The target was a cupin type-2 domain-containing protein from Deinococcaceae.

Target sequence: MEKLSVDFSSASSFRALPATVGMLTFTAGTRLPAQGVSVHAQDEVSFILKGELRATSGGESWTLREGDVTLIPAGEEHWADVVSDVTLCYVLLERPTERNAP

Starting antibody Fv (heavy chain H:, light chain L:, each numbered sequentially; target residues carry no prefix): VH: QVQLVQSGGGVVQPRRSLRLSCAASGFTEPAYLEHWVRQAPGKGLEWVAVILVEEDAIYYADSVKGRFTVSRDNSKNTLYLQMNSLRAEDTSVYYCARRSTDNTSTPQVPKIKETWGQGTLVTVSS VL: QPVLTQPPSASGSPGQRVTISCSGSSSNIRYSSRNWYQQLPGTAPKLLIYSSNQRASGVPDRFSGSKSGTSASLAISGLQSEDEAVYYCAALDRRRRLRVVFGGGTKLTVL

Modelled complex:
């Protein structure tokens, strides 16, 4: 059994293909990302375990608090402002790339 | 003075190959997303392929999958489209496009910018 | 295959406001955010709107985007003669991820 702890006394993430599961903390006043927007090839499911953040994704804005669960679809530009200290757990659901080597 | 310089187009017979190049110059921000988009004469836009640059994740339109290959030379900041087994319906102007964050003036909400090449005509005819 | 549907044409007089609709044909793209592109005659497309309602860098405030459920719109206020162009909406296919679909385009005429 692998465990993620809110105090990070163990690893901050683990892989269970096709998923990566991780846990993060952010201090109040942090912007995610620090500049610009985030986009990624995975669907991102997030569970807000503590705190509050204001997230914008796909042009929709939400205040997220403890107990909220979100899905950010792959390819959707998103960013957030951390309103109070946040602890969250995330799941990145991967899909195979269609890369072909020349 | 940012620009995307496209090259490699022309007239070819069916079942032949061409390689398109898209060289980026003058950019200060890294690209996070790049596209190939085509437009047949007198028609609308058709997406061909996308790359998420940081992840090196590539996806193709069904109409070109298995025949076209995207690659990128990071040292030259150049995007390529290798087009094999060309068909008459591949005749189009081919555009490359590059998306990045505009970090130079972001008062509240980040802005993005997307630069397009001028297009390269590929004509497939017997 | 997912389809984005736009009216083939639209028109307005200088100073007026025009809207161009964009609707998705399947659950894969129906709820996806929209990009909007302007293509002036003989030129490459230009990104106007990303994430349904965010203006790209350098795009004037008179261009705005919105999305409600499955329907999206591009609005152009204070219409100018140089706005005469073809306008395309685009969206990602959620099931296939990162697969992009364009609408058929709307030719805007400024009267």
């Amino acid at each position: 059994m692998e465990k993620l702890s809110v105090d990070f006394s163990s690893a901050s993430s683990f892989r269970a293909l096709p998923a990566t599961v991780g846990m993060l903390t952010f201090t109040a006043g942090t912007r995610l990302p620090a500049q610009g927007v985030s986009v990624h090839a995975q669907d991102e499911v997030s569970f807000i375990l503590k705190g509050e953040l204001r997230a914008t994704s796909g042009g929709e804005s939400w205040t997220l608090r403890e107990g909220d669960v979100t899905l950010i679809p792959a390819g959707e530009e998103h960013w957030a402002d951390v309103v109070s200290d946040v602890t969250l757990c995330y799941v990145l659901l991967e899909r195979p790339t269609e890369r072909n080597a020349p | 003075q940012v620009q995307l310089v496209q090259s490699g187009g022309g007239v070819v017979q069916p079942r032949r190959s061409l390689r398109l190049s898209c060289a980026a110059s003058g950019f200060t921000e890294p690209a996070y997303l790049e596209h190939w988009v085509r437009q047949a004469p007198g028609k609308g836009l058709e997406w061909v392929a996308v790359i998420l640059v940081e992840e090196d994740a590539i996806y193709y339109a069904d109409s070109v999958k298995g025949r076209f290959t995207v690659s990128r030379d990071n040292s030259k900041n150049t995007l390529y489209l290798q087009m094999n087994s060309l068909r008459a319906e591949d005749t189009s102007v081919y555009y490359c496009a590059r998306r990045s964050t505009d970090n130079t003036s972001t008062p509240q909400v980040p802005k993005i910018k997307e630069t397009w090449g001028q297009g390269t005509l590929v004509t497939v005819s017997s | 295959q997912p389809v984005l549907t736009q009216p083939p044409s639209a028109s307005g007089s200088p100073g007026q406001r025009v809207t161009i609709s964009c609707s998705g044909s399947s659950s894969n793209i129906r709820y996806s955010s929209r990009n909007w592109y302007q293509q002036l005659p003989g030129t490459a497309p230009k990104l106007l709107i990303y994430s349904s309602n965010q203006r790209a860098s350098g795009v004037p405030d008179r261009f705005s985007g919105s999305k409600s459920g499955t329907s999206a719109s591009l609005a152009i206020s204070g219409l100018q003669s140089e706005d005469e162009a073809v306008y395309y909406c685009a969206a990602l296919d959620r099931r296939r991820r990162l697969r992009v679909v364009f609408g058929g385009g709307t030719k805007l005429t400024v009267l």

All structures and binding effects described here were predicted by computation, and none was measured.

## Round 1: CDR-H2

With H:E55Y, H:A57K and H:I58Y, predicted binding was weaker than for the starting sequence. H:Glu55 had hydrogen-bonded to Gln42 and the Ala41 backbone, whereas tyrosine only rested against His40. H:Tyr58 traded backbone bonds with Thr97 and Glu98 for one with Asn100, which H:Lys57 grazed. The salt bridge from H:Asp56 to Arg99 also disappeared, suggesting a general loosening of this loop's hold.

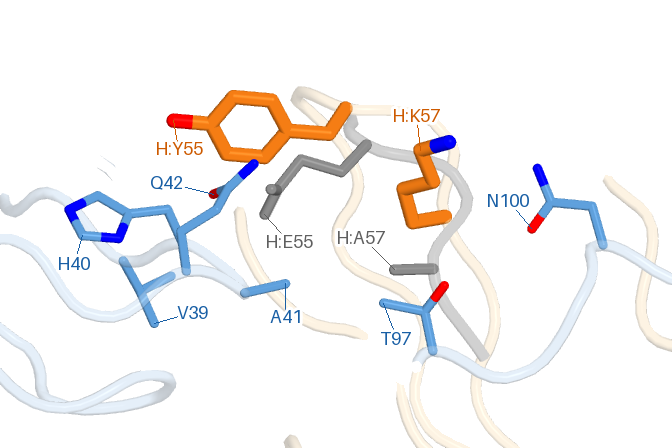
H:E55Y and H:A57K near His40, Ala41, Gln42 and Asn100, with old side chains gray, new ones orange and target residues blue. Throughout, dashed lines are the polar contacts of just the one model drawn; only those that persist from model to model count as bonds in the text.

## Round 2: Heavy positions 58 and 59

H:I58F and H:Y59A left predicted binding essentially unchanged, and the parent sequence was retained. Phenylalanine preserved the backbone bond to Glu98, while alanine gave up the tyrosine's packing on Thr97 and Glu98. New contacts from H:Phe58 and H:Tyr60 to Asn100 may have offset this and the loss of the Arg99 salt bridge.

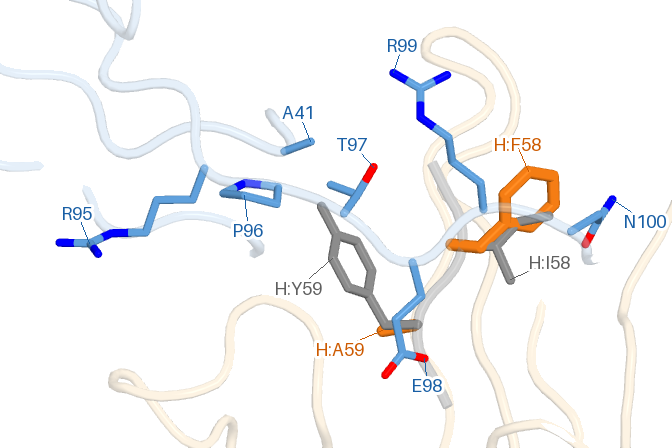
H:I58F and H:Y59A beside Thr97, Glu98, Arg99 and Asn100.

## Round 3: CDR-H2 and CDR-H3

H:E55Q with H:V109P was expected to be a stronger binder and became the parent sequence. Glutamine kept the hydrogen bonds to Ala41 and Gln42 without the glutamate's charge. Proline lay against Trp79 as valine had, and may have stiffened CDR-H3. The contributions of the two edits could not be separated.

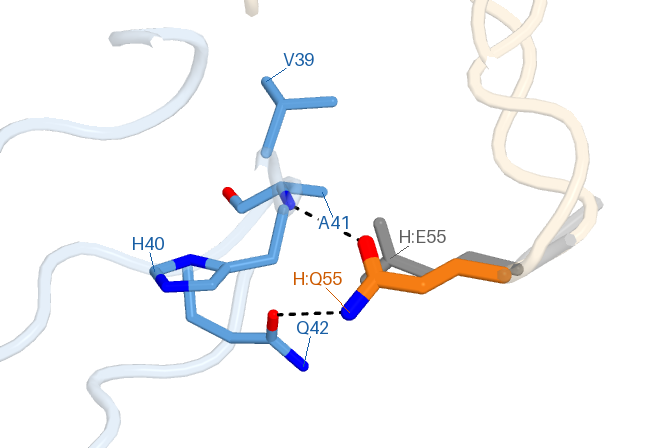
H:E55Q beside His40, Ala41 and Gln42.

## Round 4: Four loops

Predicted binding was much weaker after H:Y59R, H:N103S, L:N53D and L:R94S. No reliable pose emerged, so only the former contacts offered clues. H:Tyr59 had lain against Ala41, Thr97 and Glu98, L:Asn53 had bonded to the Gly59 backbone, and L:Arg94 had paired with Glu76. H:Asn103 had only brushed Gln35.

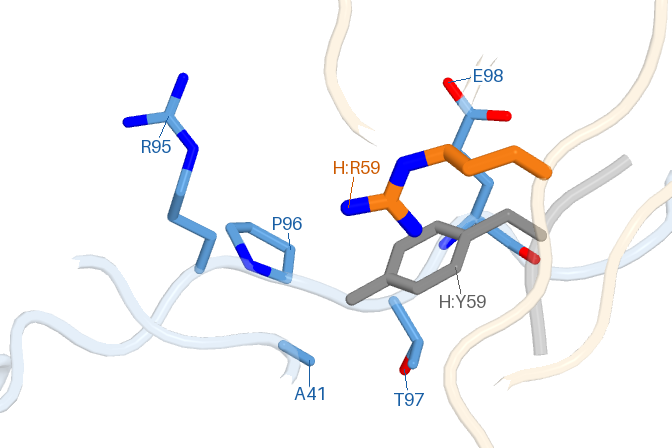
H:Y59R near Ala41, Arg95, Thr97 and Glu98.

## Round 5: The three heavy loops

Combining H:Y32T, H:D56N, H:I58V and H:K113S gave a much weaker predicted binder, whose position on the target was uncertain. The edits removed a ring that had touched Val37, Val39 and Glu77, neutralized the partner of Arg99 and shortened the isoleucine beside it. H:Lys113 had made no lasting contact.

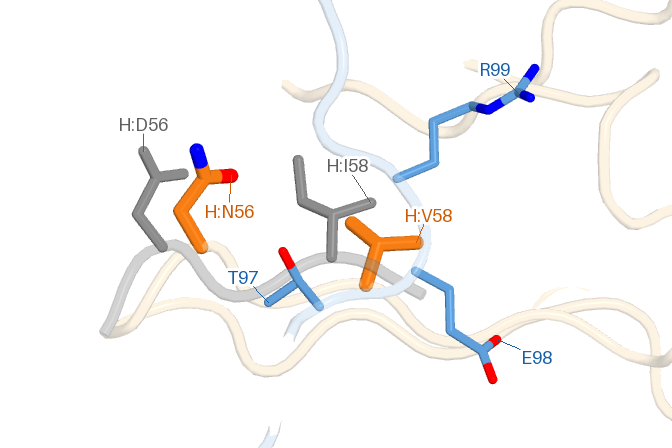
H:I58V and H:D56N near Thr97, Glu98 and Arg99.

## Round 6: CDR-H3 and CDR-L1

H:D102Y, H:T106P and L:S33A made predicted binding stronger, and all were carried forward. H:Pro106 reached Arg31, which threonine had not steadily touched, while position 102 stayed clear of the target. L:Ala33 only skimmed Gly58, against which serine had packed, and nearby light-chain contacts faded. Elsewhere H:Leu33 met Val39 and H:Tyr59 met Arg95, so the gain may have come from a resettled heavy chain.

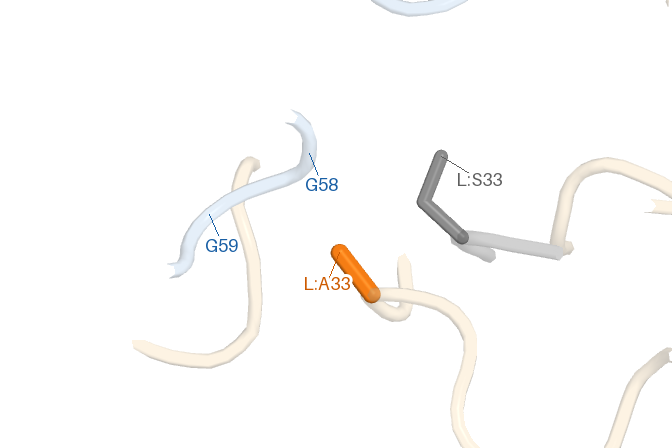
L:S33A beside Gly58 and Gly59.

## Round 7: Across the heavy chain

The variant carrying H:Y32L, H:D56G, H:Y59P and H:P106L was expected to be a weaker binder. H:Leu32 lost Val37 and the hydrogen bond to Glu77, while H:Leu106 still touched Arg31. The larger change lay in CDR-H2, where positions 56, 58 and 59 all let go of the target. Glycine and proline probably altered the loop's shape.

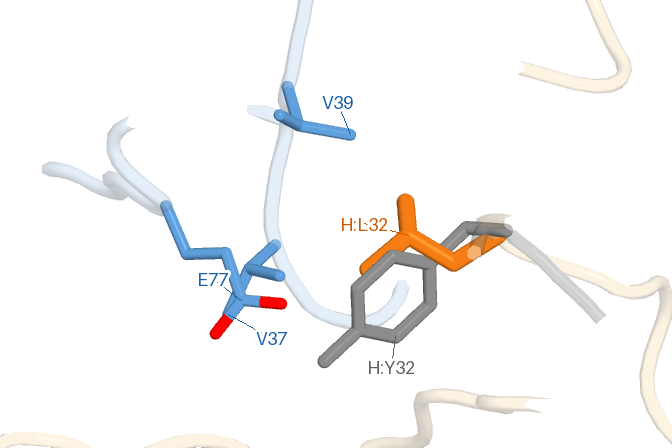
H:Y32L near Val37, Val39 and Glu77.

## Round 8: Two serines

Predicted binding was weaker with H:Q108S and L:A33S. The backbone bond from position 108 to Arg31 survived, and L:Ser33 regained its packing on Gly58, so local contacts did not explain the decline. Further away, L:Arg99 lost a salt bridge to Glu98.

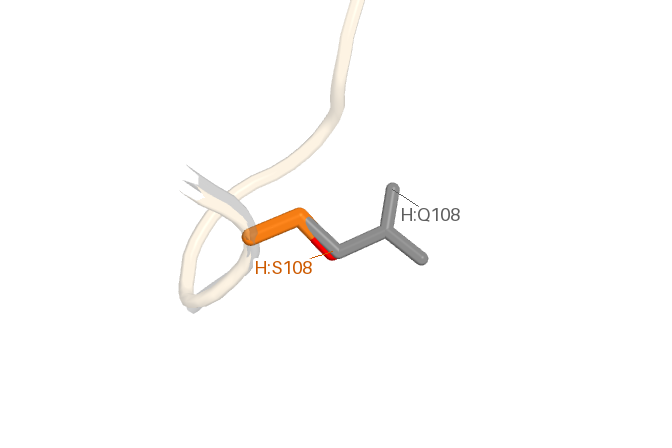
Close-up of H:Q108S, with no target residue near enough to be drawn.

## Round 9: Heavy 32 and 58, light 97

H:Y32W, H:I58V and L:R97Y together produced much weaker predicted binding. Tryptophan scarcely reached Val37 and Val39 and lost Glu77, suggesting a poor fit for the larger ring. L:Tyr97 replaced a salt bridge to Asp43 with a hydrogen bond, and relieving the like-charge pairing with Arg95 did not rescue the combination. H:Val58 retained the isoleucine's contacts.

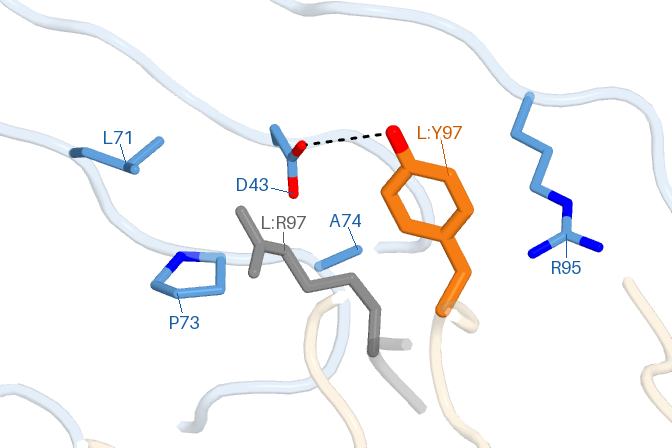
L:R97Y among Asp43, Pro73, Ala74 and Arg95.

## Round 10: Two reversions and a glycine

After H:Q55E, H:P107G and L:A33S, the design was expected to be a much weaker binder. Glutamate kept the bond to Ala41 but not to Gln42, and L:Ser33 again packed on Gly58. Position 107 hardly touched Arg31 in either form, but neighboring H:Pro106 lost that contact, perhaps because glycine made the loop more flexible.

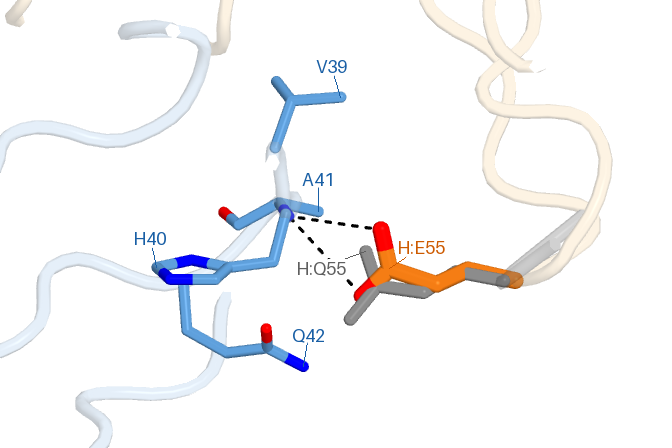
H:Q55E beside His40, Ala41 and Gln42.

## Round 11: CDR-H1 and CDR-L3

H:L33I and L:L92R led to much weaker predicted binding. Isoleucine kept Val39 and added Glu77. Arginine bonded to the Gly75 backbone but surrendered the leucine's packing on Glu76 without forming a salt bridge there. H:Ile112 also left Val37, although these changes hardly accounted for so large a drop.

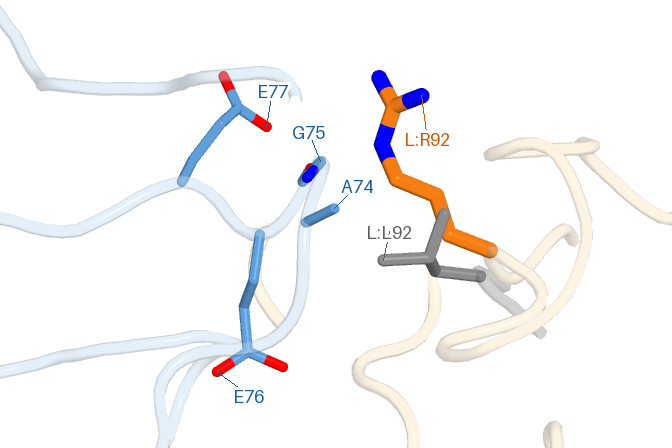
L:L92R near Ala74, Gly75, Glu76 and Glu77.

## Round 12: Both chains

Predicted binding was stronger with H:Y32L, H:T101A, L:S52N and L:R96K, which formed the next parent sequence. H:Leu32 held only Val39, H:Ala101 preserved the packing on Gly36 and Val37, and L:Lys96 remained peripheral. L:Asn52 added a hydrogen bond to the Gly59 backbone, and H:Asn103 gained bonds to Ala34 and Gln35. Smaller side chains may have let CDR-H3 settle closer. H:Y32L had also appeared in round 7, so its own effect remained unresolved.

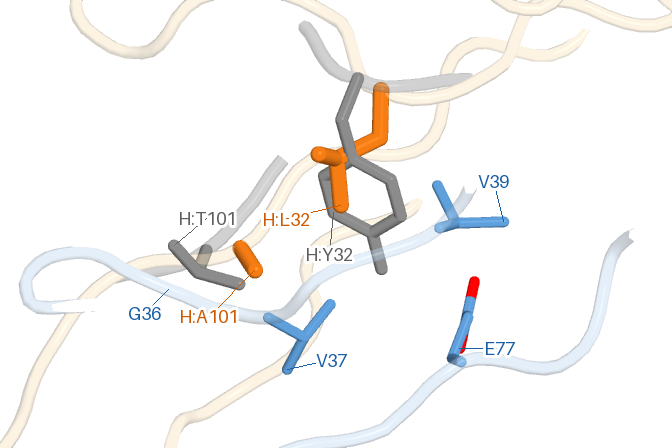
H:Y32L and H:T101A near Gly36, Val37, Val39 and Glu77.

## Round 13: Heavy 56, 58 and 108

The combination of H:D56N, H:I58V and H:Q108S was expected to be a weaker binder. Neutral asparagine lost Arg99, and valine lost the backbone bonds to Thr97 and Glu98, while position 108 kept its bond to Arg31. Because valine had held those bonds in round 9, the missing salt bridge may have helped release the loop.

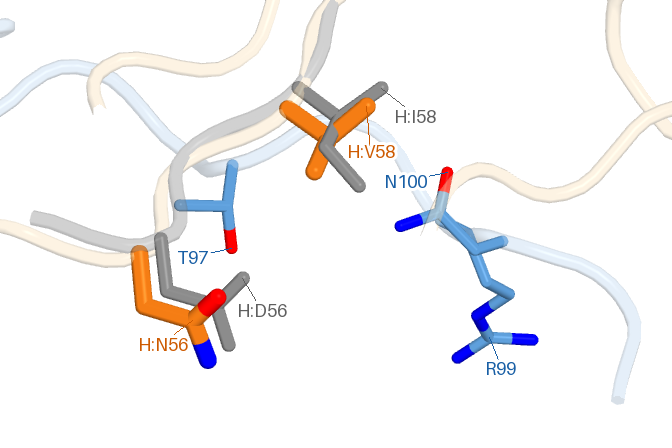
H:I58V and H:D56N near Thr97, Arg99 and Asn100.

## Round 14: Prolines and aliphatic residues

Weaker predicted binding followed H:L33P, H:D56P, H:Y59I and H:Y102A. H:Pro33 still met Val39, and position 102 lost only a faint touch on Gly36. H:Pro56 and H:Ile59, however, made no stable contacts, and H:Ile58 detached with them, echoing round 7.

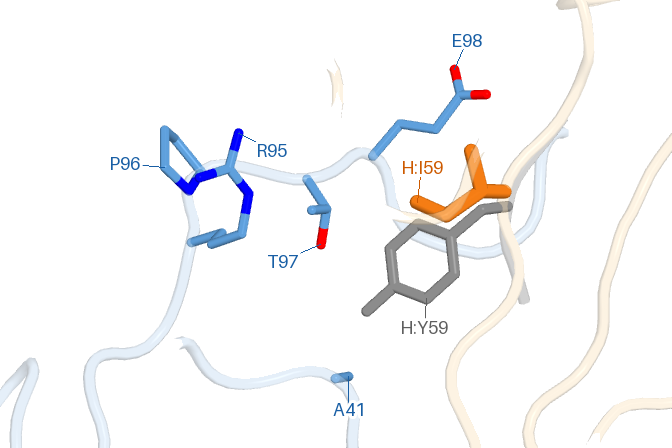
H:Y59I near Ala41, Arg95, Thr97 and Glu98.

## Round 15: Larger side chains

With H:L32W, H:P107Q and L:A33L, predicted binding was much weaker. Tryptophan shifted from Val39 to Gly36 and Val37, and H:Asn103 lost its bonds to Ala34 and Gln35, consistent with crowding. L:Leu33 reached Glu76 but forfeited the backbone bond that alanine had by then formed with Gly58. Position 107 stayed marginal.

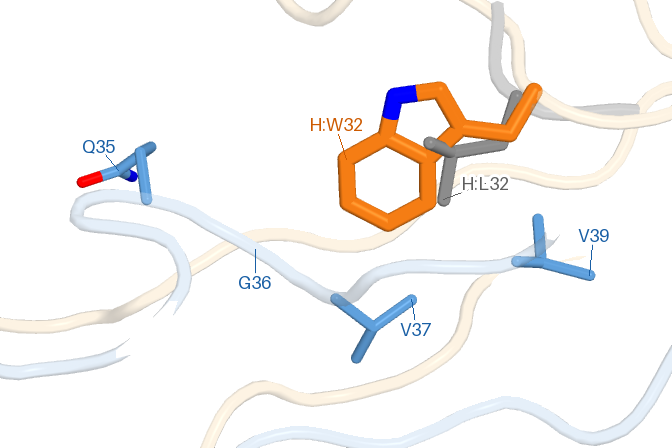
H:L32W beside Gln35, Gly36, Val37 and Val39.

## Round 16: Heavy 102, light 33 and 98

H:Y102K, L:A33V and L:L98Y yielded a much weaker predicted binder. Lysine found no partner, and valine left Gly58 for Glu76. L:Tyr98 kept Ala41 but lost the leucine's contacts with Ala74 and Gly75. Both light-chain sites may have been ill suited to the added bulk.

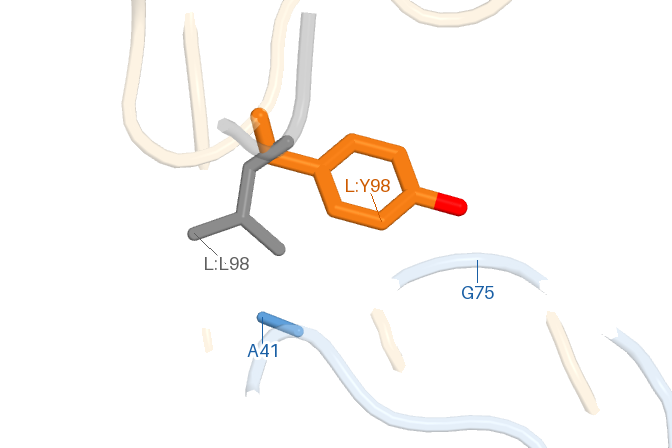
L:L98Y near Ala41 and Gly75, with the previous binder superimposed on the new pose.

## The final design

The best design came from round 12 and was expected to be a much stronger binder than the start, with a confidently modelled interface. It carried H:Y32L, H:E55Q, H:T101A, H:D102Y, H:T106P, H:V109P, L:S33A, L:S52N and L:R96K.

Final sequence: VH: QVQLVQSGGGVVQPRRSLRLSCAASGFTEPALLEHWVRQAPGKGLEWVAVILVEQDAIYYADSVKGRFTVSRDNSKNTLYLQMNSLRAEDTSVYYCARRSAYNTSPPQPPKIKETWGQGTLVTVSS VL: QPVLTQPPSASGSPGQRVTISCSGSSSNIRYSARNWYQQLPGTAPKLLIYSNNQRASGVPDRFSGSKSGTSASLAISGLQSEDEAVYYCAALDRRKRLRVVFGGGTKLTVL

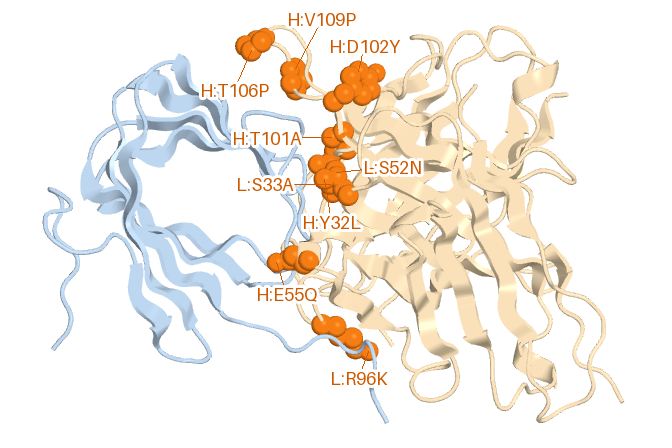
The final complex, with the target pale blue, the binder pale orange and side chains that differ from the start as orange spheres.

Since edits always came in groups, individual preferences remained inferences. The predictions favored compact nonpolar side chains over Gly36, Val37 and Val39, supplied by H:Leu32, H:Leu33, H:Ala101 and H:Ile112, and CDR-H3 prolines against Trp79 and Arg31. They favored amides at H:Gln55, H:Asn103 and L:Asn52 for hydrogen bonding to target loops. Along Thr97 to Arg99, they favored backbone bonding from H:Ile58, supported by acidic H:Asp56 and aromatic H:Tyr59, although round 2 showed that this arrangement could vary.

On the light chain, the predictions favored a small residue at position 33 facing Gly58, leucines at 92 and 98 against Gly75, and arginines at 94, 97 and 99 opposite Glu76, Asp43 and Glu98. They disfavored combinations that placed tryptophan at heavy position 32, added bulk at light position 33, removed those salt bridges, or introduced glycine or proline into CDR-H2.